# Changes to a minibinder against a bacterial ChrR cupin-like protein

The target was a bacterial ChrR cupin-like domain-containing protein, possibly a single domain of it. Its site lay across a set of beta strands, where hydrophobic and polar side chains were mixed, and took in nearby loops and the N-terminal segment.

Target sequence: MNLRNNSDLQWIHFTDDKGRFDYPINYSGAVLSVQDDGHIDLLYRWEPDSYCHFHRHVCHTTSTVLQGELHVTDVDADGQTGEKRVRMAGDYAAKDPGDVHMEHGGPDGAVVLFHLYAPDGKLADFLGPDGEVLTTITLEDMTTGRIAQQAA

Starting sequence of the 71-residue helical minibinder: MKEETEKQKESFLKESDEFLDEVKDKFSAEDREDFKSRITLFIRKSKDPGEDLKRALYAIMRLIRNLAEKK

Structure prediction before any mutation:
Amino acid sequence: MNLRNNSDLQWIHFTDDKGRFDYPINYSGAVLSVQDDGHIDLLYRWEPDSYCHFHRHVCHTTSTVLQGELHVTDVDADGQTGEKRVRMAGDYAAKDPGDVHMEHGGPDGAVVLFHLYAPDGKLADFLGPDGEVLTTITLEDMTTGRIAQQAA
Amino acid sequence: MKEETEKQKESFLKESDEFLDEVKDKFSAEDREDFKSRITLFIRKSKDPGEDLKRALYAIMRLIRNLAEKK
Repeated sequence: MNLRNNSDLQWIHFTDDKGRFDYPINYSGAVLSVQDDGHIDLLYRWEPDSYCHFHRHVCHTTSTVLQGELHVTDVDADGQTGEKRVRMAGDYAAKDPGDVHMEHGGPDGAVVLFHLYAPDGKLADFLGPDGEVLTTITLEDMTTGRIAQQAA
Repeated sequence: MKEETEKQKESFLKESDEFLDEVKDKFSAEDREDFKSRITLFIRKSKDPGEDLKRALYAIMRLIRNLAEKK
């Protein structure tokens, strides 16, 4: 089944229109499910060799790579890139709040399923290239599309 | 404790099989076998099942149900 081109999902496309980053940002997200108790499912799609926004998780996040490869480069407190690893389809990981990563899709991109537990509706901080908080992303932002306007 | 972990994984595998049977008419046999294979590997590879595995597995099942309903 081809998840990345599913036209029934409402994909929100993210780019770096203002040129804040010196690498290509080209990915999309779709809300799959929102439960009253704070459980949220999101599907993310990376374009080939393209990055997501620099961000920090503020809720418990579980991610599962469904298709393709997700390449992860750790970023330390000094902003230095460190260990590189590749998450293949079927890989499952839980992420603690505060972790900062540079992630990009492999040669065929990536499709990743996220489950968030965020009873207060706060999902992540979007960061600028110098680590400054641009905005805190909420569930309402993801459902209204406001996030693309703020990050642009 | 390890025996309970193995029983928990077997319970998740059984639950996933019942779920895939529930939605079988919405997907090809090829897609159903692919879902089954991926879910089985996912559950069996888990080193510390529990709430995190349950959340991830149920998110996968909710995704599949969402796709079935949109067909």

All structures and shifts in binding described here came from computation, not experiment. Each step changed the template, meaning the best design up to that point. Changes were always made in the binder, and target residues are labelled as such.

## Step 1: R55->D and K71->R

R55, in helix 3, only grazed target H60 and H115, while K71, at the chain's end, brushed target M1. Predicted affinity was about the same, and the template was kept. D55 made no lasting contact and R71 skimmed target M1 and D8, although binder R62 gained a hydrogen bond to target H115. Both changed positions seemed peripheral in this design.

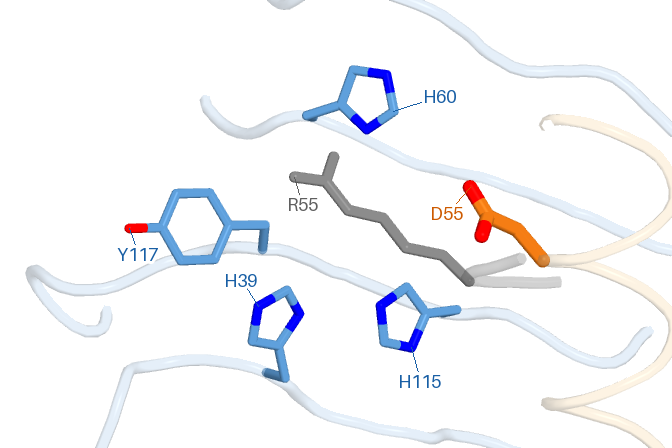
R55->D near target H39, H60, H115 and Y117, with the old side chain gray, the new one orange and target residues blue. In every panel, a dashed line is a polar contact in that particular model; the discussion ignores those that don't recur across predictions.

## Step 2: D31->H and R38->H

In helix 2, D31 and R38 hydrogen-bonded to the target backbone at M1 and L66, respectively. Computed binding went down sharply, and both changes were dropped. The variant could not be placed reliably on the target. Histidine may have lacked the charge or geometry for those bonds, but the two effects could not be separated.

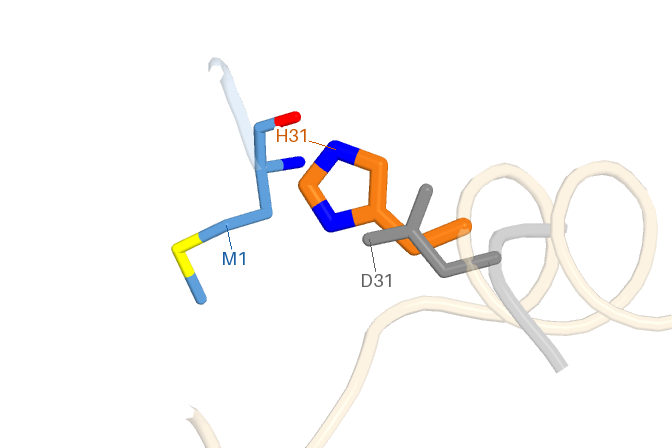
D31->H beside target M1.

## Step 3: E15->L and R38->I

E15, in helix 1, had no regular target partner, and R38 bonded to the backbone of target L66. The pair left predicted affinity essentially unchanged and was not adopted. L15 stayed out of the interface, while I38 packed against target L66. Binder R62 and L63 also reached target H115 and L43, respectively. Nonpolar packing could apparently stand in for the arginine's hydrogen bond.

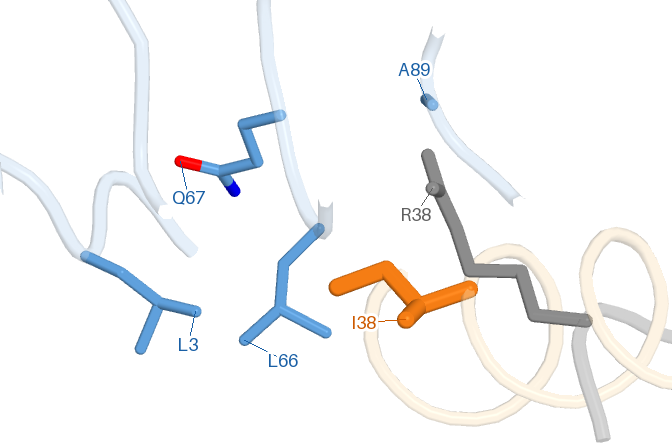
R38->I with target L3, L66, Q67 and A89.

## Step 4: F42->W

F42, in helix 2, rested against target T64 and Y92. The change was expected to reduce affinity, so phenylalanine stayed. No dependable bound arrangement emerged, leaving no new contacts to inspect. The larger indole ring may not have fitted a space that suited a phenyl ring.

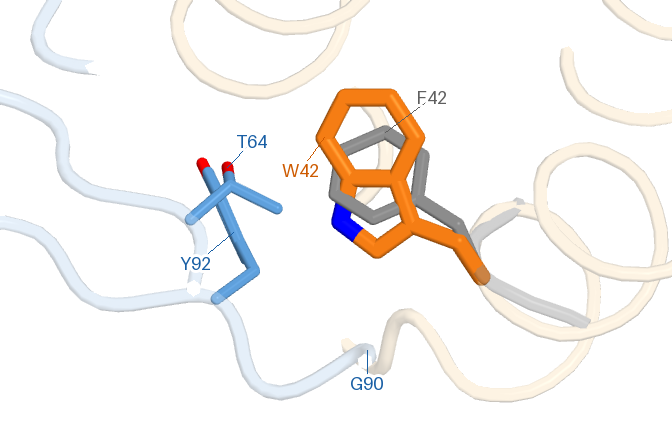
F42->W laid onto the earlier design's pose, with target T64, G90 and Y92.

## Step 5: R38->Y and A56->E

R38 held its bond to the backbone of target L66, and A56, in helix 3, touched target Y92. Predicted affinity was higher, and this variant became the template.

Y38 packed against target L3, L66 and Q67 and hydrogen-bonded to that glutamine. E56 lay against target T62, S63, T64 and Y92, bonding to both threonines and the T64 backbone. Binder K45 also engaged target A89 and G90, and binder D52 met target T62. Tyrosine plausibly suited a mixed polar and nonpolar patch, while glutamate could accept bonds from hydroxyl and amide groups. Neither change was tested alone.

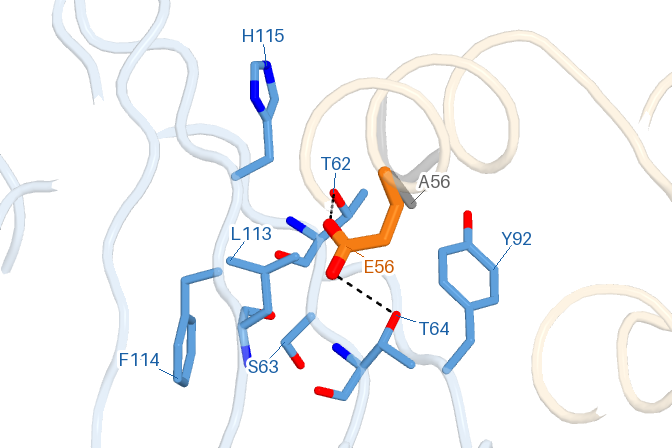
A56->E among target T62, S63, T64, Y92, L113, F114 and H115.

## Step 6: D31->R, D52->N and A59->M

D31 bonded to and packed against target M1. In helix 3, D52 hydrogen-bonded to target H60 and touched T62 and A94, while A59 grazed target D41, L113 and H115. Predicted affinity was far lower, and the template stood. No trustworthy complex was modelled. Charge reversal at 31, charge loss at 52 or crowding at 59 could each have contributed.

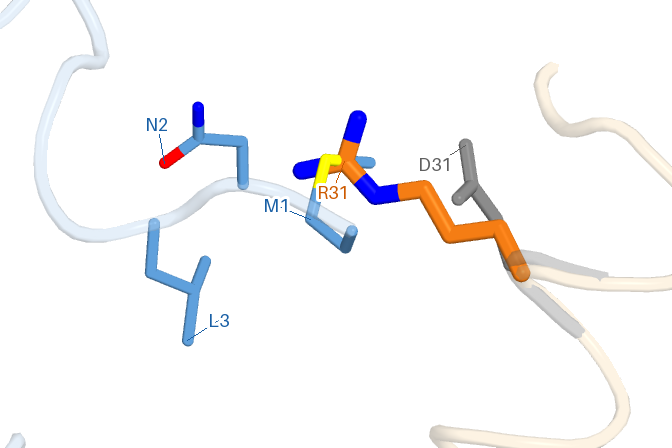
D31->R laid onto the earlier design's pose, with target M1, N2 and L3.

## Step 7: K45->P, R62->E and L67->K

K45, in helix 2, bonded to the backbone of target A89, lay against G90 and formed a salt bridge with D91. In helix 3, R62 paired with target D41, and L67 brushed target L3 and N6. Computed binding went down steeply, so the set was discarded. The binder's placement became uncertain. Proline can disrupt a helix, and glutamate could have repelled target D41, but neither cause was isolated.

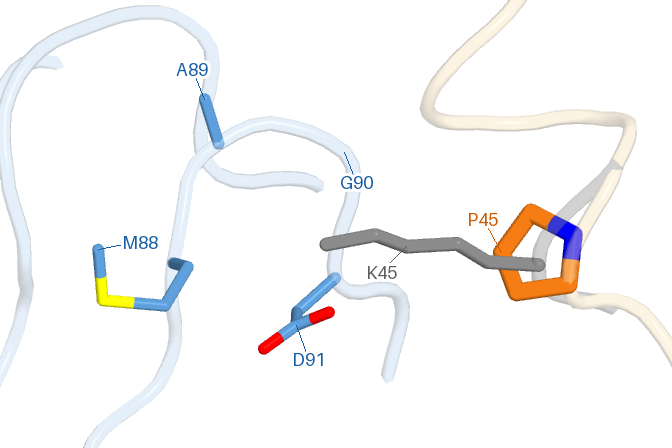
K45->P laid onto the earlier design's pose, with target M88, A89, G90 and D91.

## Step 8: G50->T, L53->V and N66->F

G50, in a loop, had no persistent target contact. In helix 3, L53 made a backbone hydrogen bond to target Y92, and N66 bonded to the backbone of target L32. Computed binding went up, and all three changes entered the template. T50 remained unengaged, V53 packed against target Y92, and F66 against target L9. Added hydrophobic contact probably outweighed the asparagine's bond, though each change's share was unknown.

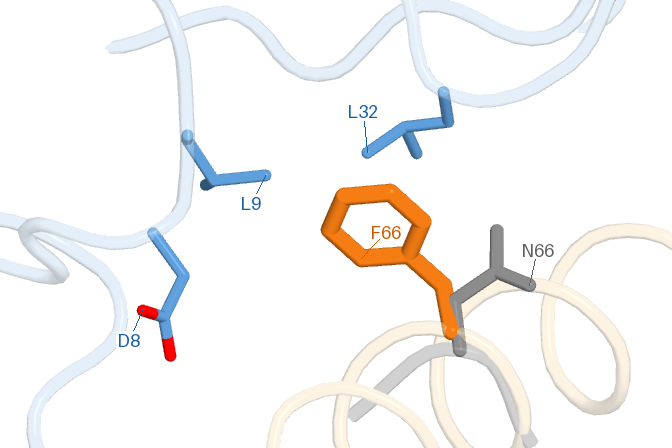
N66->F with target D8, L9 and L32.

## Step 9: L41->A

L41, in helix 2, sat against target A89. With alanine there, predicted affinity was lower, and leucine was retained. A41 made only glancing contact with target G90. Its methyl group was probably too short to cover this patch of small target residues.

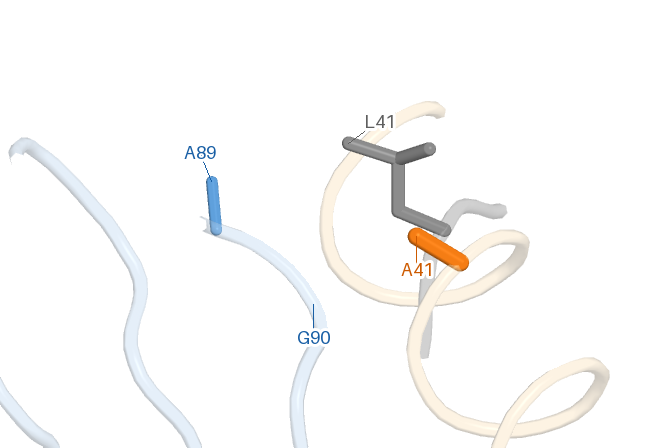
L41->A beside target A89 and G90.

## Step 10: D31->L and E56->F

D31 bonded to the backbone of target M1, and E56 to target T62 and T64. Together the changes were expected to reduce affinity greatly, and neither was kept.

L31 merely skimmed target M1 and L3, and F56 packed against target T64, L66 and L113 without hydrogen bonds. Some packing appeared elsewhere, but binder F27 and K45 lost packing with target M1 and D91, and binder D52 lost its bond to target H60. Nonpolar contact seemingly could not replace the polar interactions at one or both positions.

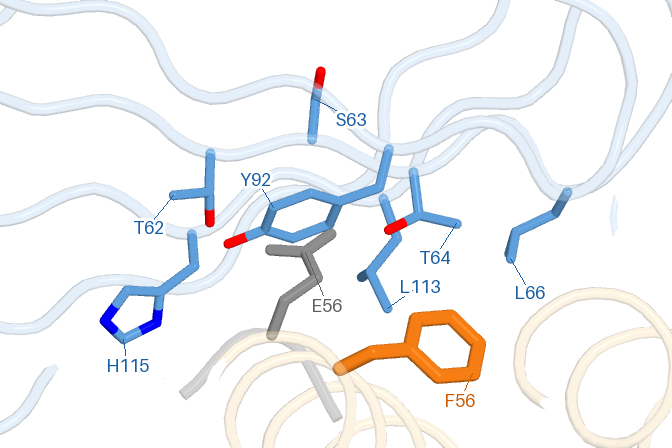
E56->F among target T62, S63, T64, L66, Y92, L113 and H115.

## Step 11: L63->M

L63, in helix 3, leaned on target L32. Computed binding held roughly level, so the template kept leucine. M63 reached target L32, L66 and L113, and binder F66 also met target L32. The extra contacts brought no clear benefit, perhaps because ordering a flexible methionine carried a cost.

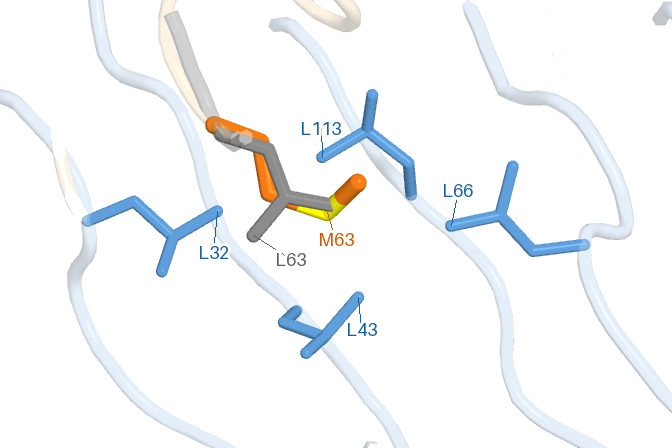
L63->M with target L32, L43, L66 and L113.

## Step 12: L41->A and R55->A

L41 covered target A89, and R55 by now lay against target H39 and H115. This variant had lower predicted affinity and was set aside. A41 only brushed target G90 and A55 grazed target H115, against which binder A59 now packed. Since L41->A had been unfavorable alone, it could have explained the decline without any effect from R55->A.

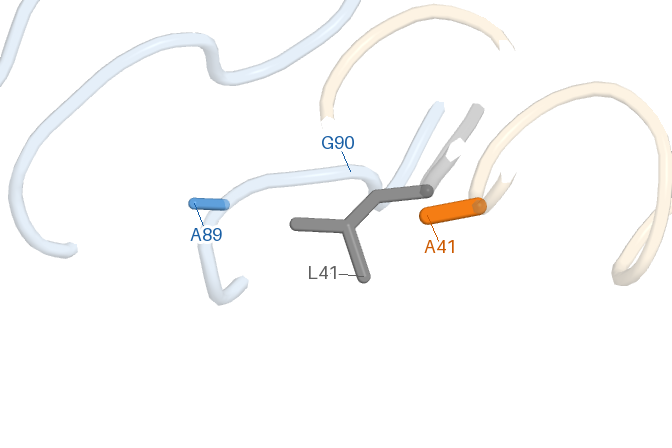
L41->A shown with target A89 and G90.

## Step 13: E15->I, L57->F and L67->F

Neither E15 in helix 1 nor L57 in helix 3 had a stable target contact, and L67 lightly touched target M1, L3 and N6. The combination was expected to enhance affinity and became the template.

I15 and F57 stayed outside the interface. F67 packed against target M1, L3, N6 and L9, while binder F66 added target D8 and L32. The larger ring at 67 plausibly filled space along the target's N-terminal segment, but the other changes might have helped through the binder's fold.

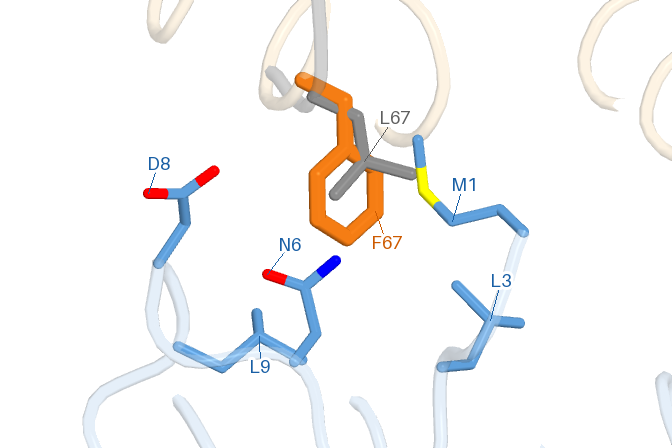
L67->F with target M1, L3, N6, D8 and L9.

## Step 14: I60->Y, R62->E and K71->Y

I60, in helix 3, packed against target L113. R62 formed a salt bridge with target D41 and a hydrogen bond with H115, and K71 brushed target M1. Predicted affinity was much lower, and the template stayed.

The binder shifted, and none of the new residues held a target contact. Binder F42, K45 and D52 also lost interactions with target T64, D91 and H60, respectively. Bulk at 60 or charge repulsion at 62 may have dislodged helix 3.

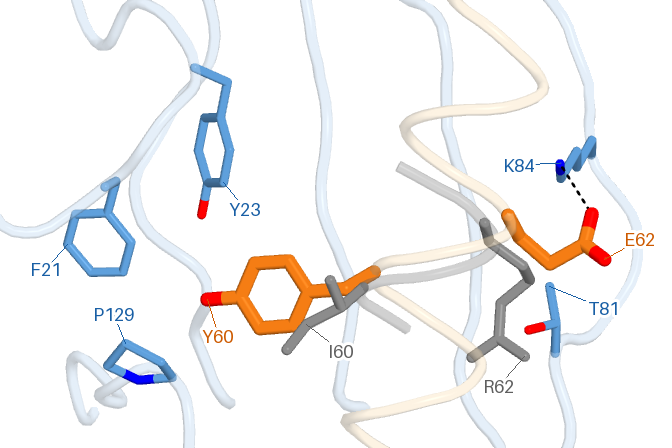
R62->E and I60->Y, with the old binder laid onto the new pose and target F21, Y23, T81, K84 and P129 drawn.

## Step 15: D34->E, L63->I and F66->E

D34, in helix 2, bonded to the backbone of target M1. L63 touched target L32, and F66 covered target D8, L9 and L32. Computed binding went down by a wide margin, and nothing was carried forward.

E34 bonded to target Q67 instead, and I63 packed against target L32 and L113. E66 scarcely reached target L32 and S33, and binder K70 lost target D8. Replacing an aromatic ring with a charge beside leucines and an aspartate was a likely, though unisolated, cause.

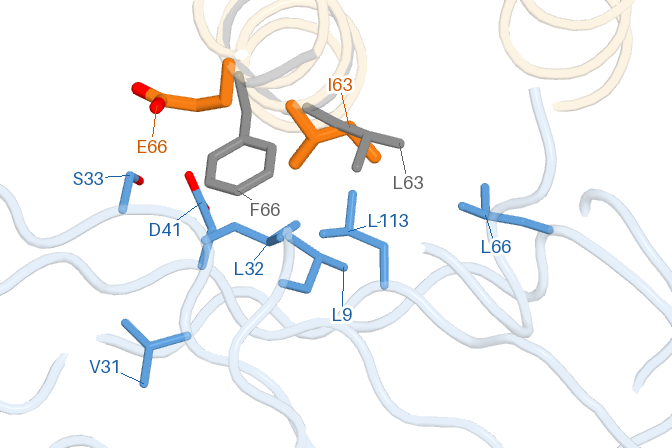
F66->E and L63->I with target L9, V31, L32, S33, D41, L66 and L113.

## Step 16: E6->K

E6, in helix 1, made no sustained contact with the target. Predicted affinity was higher with lysine, which joined the template. K6 had no sustained contact either, so the interface contacts did not explain the gain.

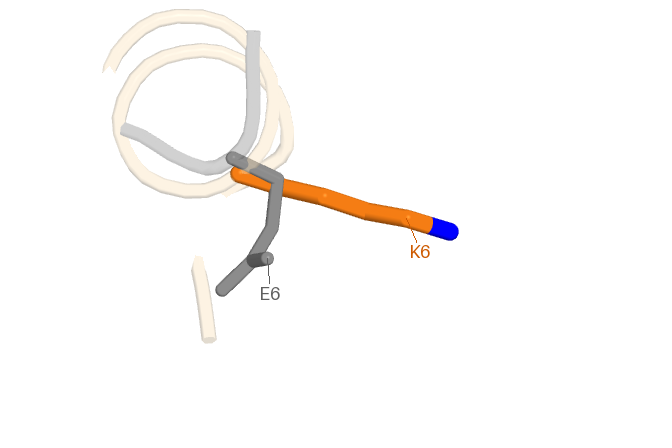
E6->K, with no target residue close enough to draw.

## Step 17: D34->E, Y38->V and R62->G

D34 bonded to the backbone of target M1, Y38 engaged target L3, L66 and Q67, and R62 held target D41 and H115. These changes were expected to reduce affinity and were not retained.

E34 kept the backbone bond and added one to target Q67, V38 packed against target L66 and A89, and G62 had no partner. Binder D52, V53 and F66 also lost interactions. Losing the tyrosine's reach, the salt bridge or helix stability through glycine may have outweighed the new contacts.

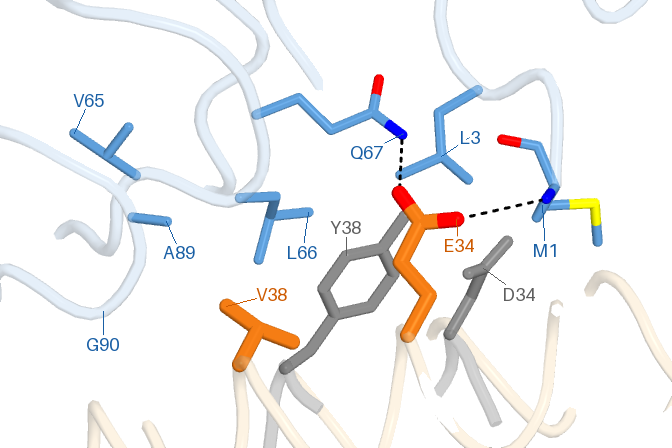
Y38->V and D34->E with target M1, L3, V65, L66, Q67, A89 and G90.

## The resulting design

The best design was the template from step 16, carrying E6->K, E15->I, R38->Y, G50->T, L53->V, A56->E, L57->F, N66->F and L67->F. Its predicted affinity was far higher than the starting design's, and its interface was modelled with confidence.

Final sequence: MKEETKKQKESFLKISDEFLDEVKDKFSAEDREDFKSYITLFIRKSKDPTEDVKREFYAIMRLIRFFAEKK

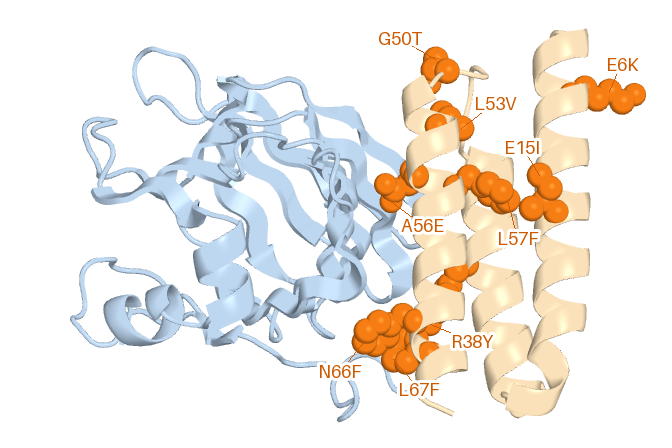
The whole final complex, with the target pale blue, the binder pale orange and side chains that differ from the start as orange spheres.

## What the predictions favored

Binder helices 2 and 3 carried the interface. The predictions favored aromatic side chains near the target's N-terminal segment: Y38, which also bonded to target Q67, plus F66 and F67, alongside the original F27 and F35. They preferred leucine to alanine at 41 and phenylalanine to tryptophan at 42. Compact nonpolar V53, A59 and I60 sat against target Y92 or L113, and position 63 accepted leucine or methionine.

The favored designs also matched the target's polar groups. Binder E56 bonded to target T62 and T64, binder D31 and D34 to the target M1 backbone, and binder D52 to target H60. Basic K45 and R62 paired with target D91 and D41.

The clearest things to avoid were shrinking position 41 and enlarging 42, each tested alone. On the weaker evidence of combined changes, the predictions also disfavored replacing D31, making 56 hydrophobic, adding bulk at 59 or 60, placing acids at 62 or 66, and putting proline or glycine into the interface helices.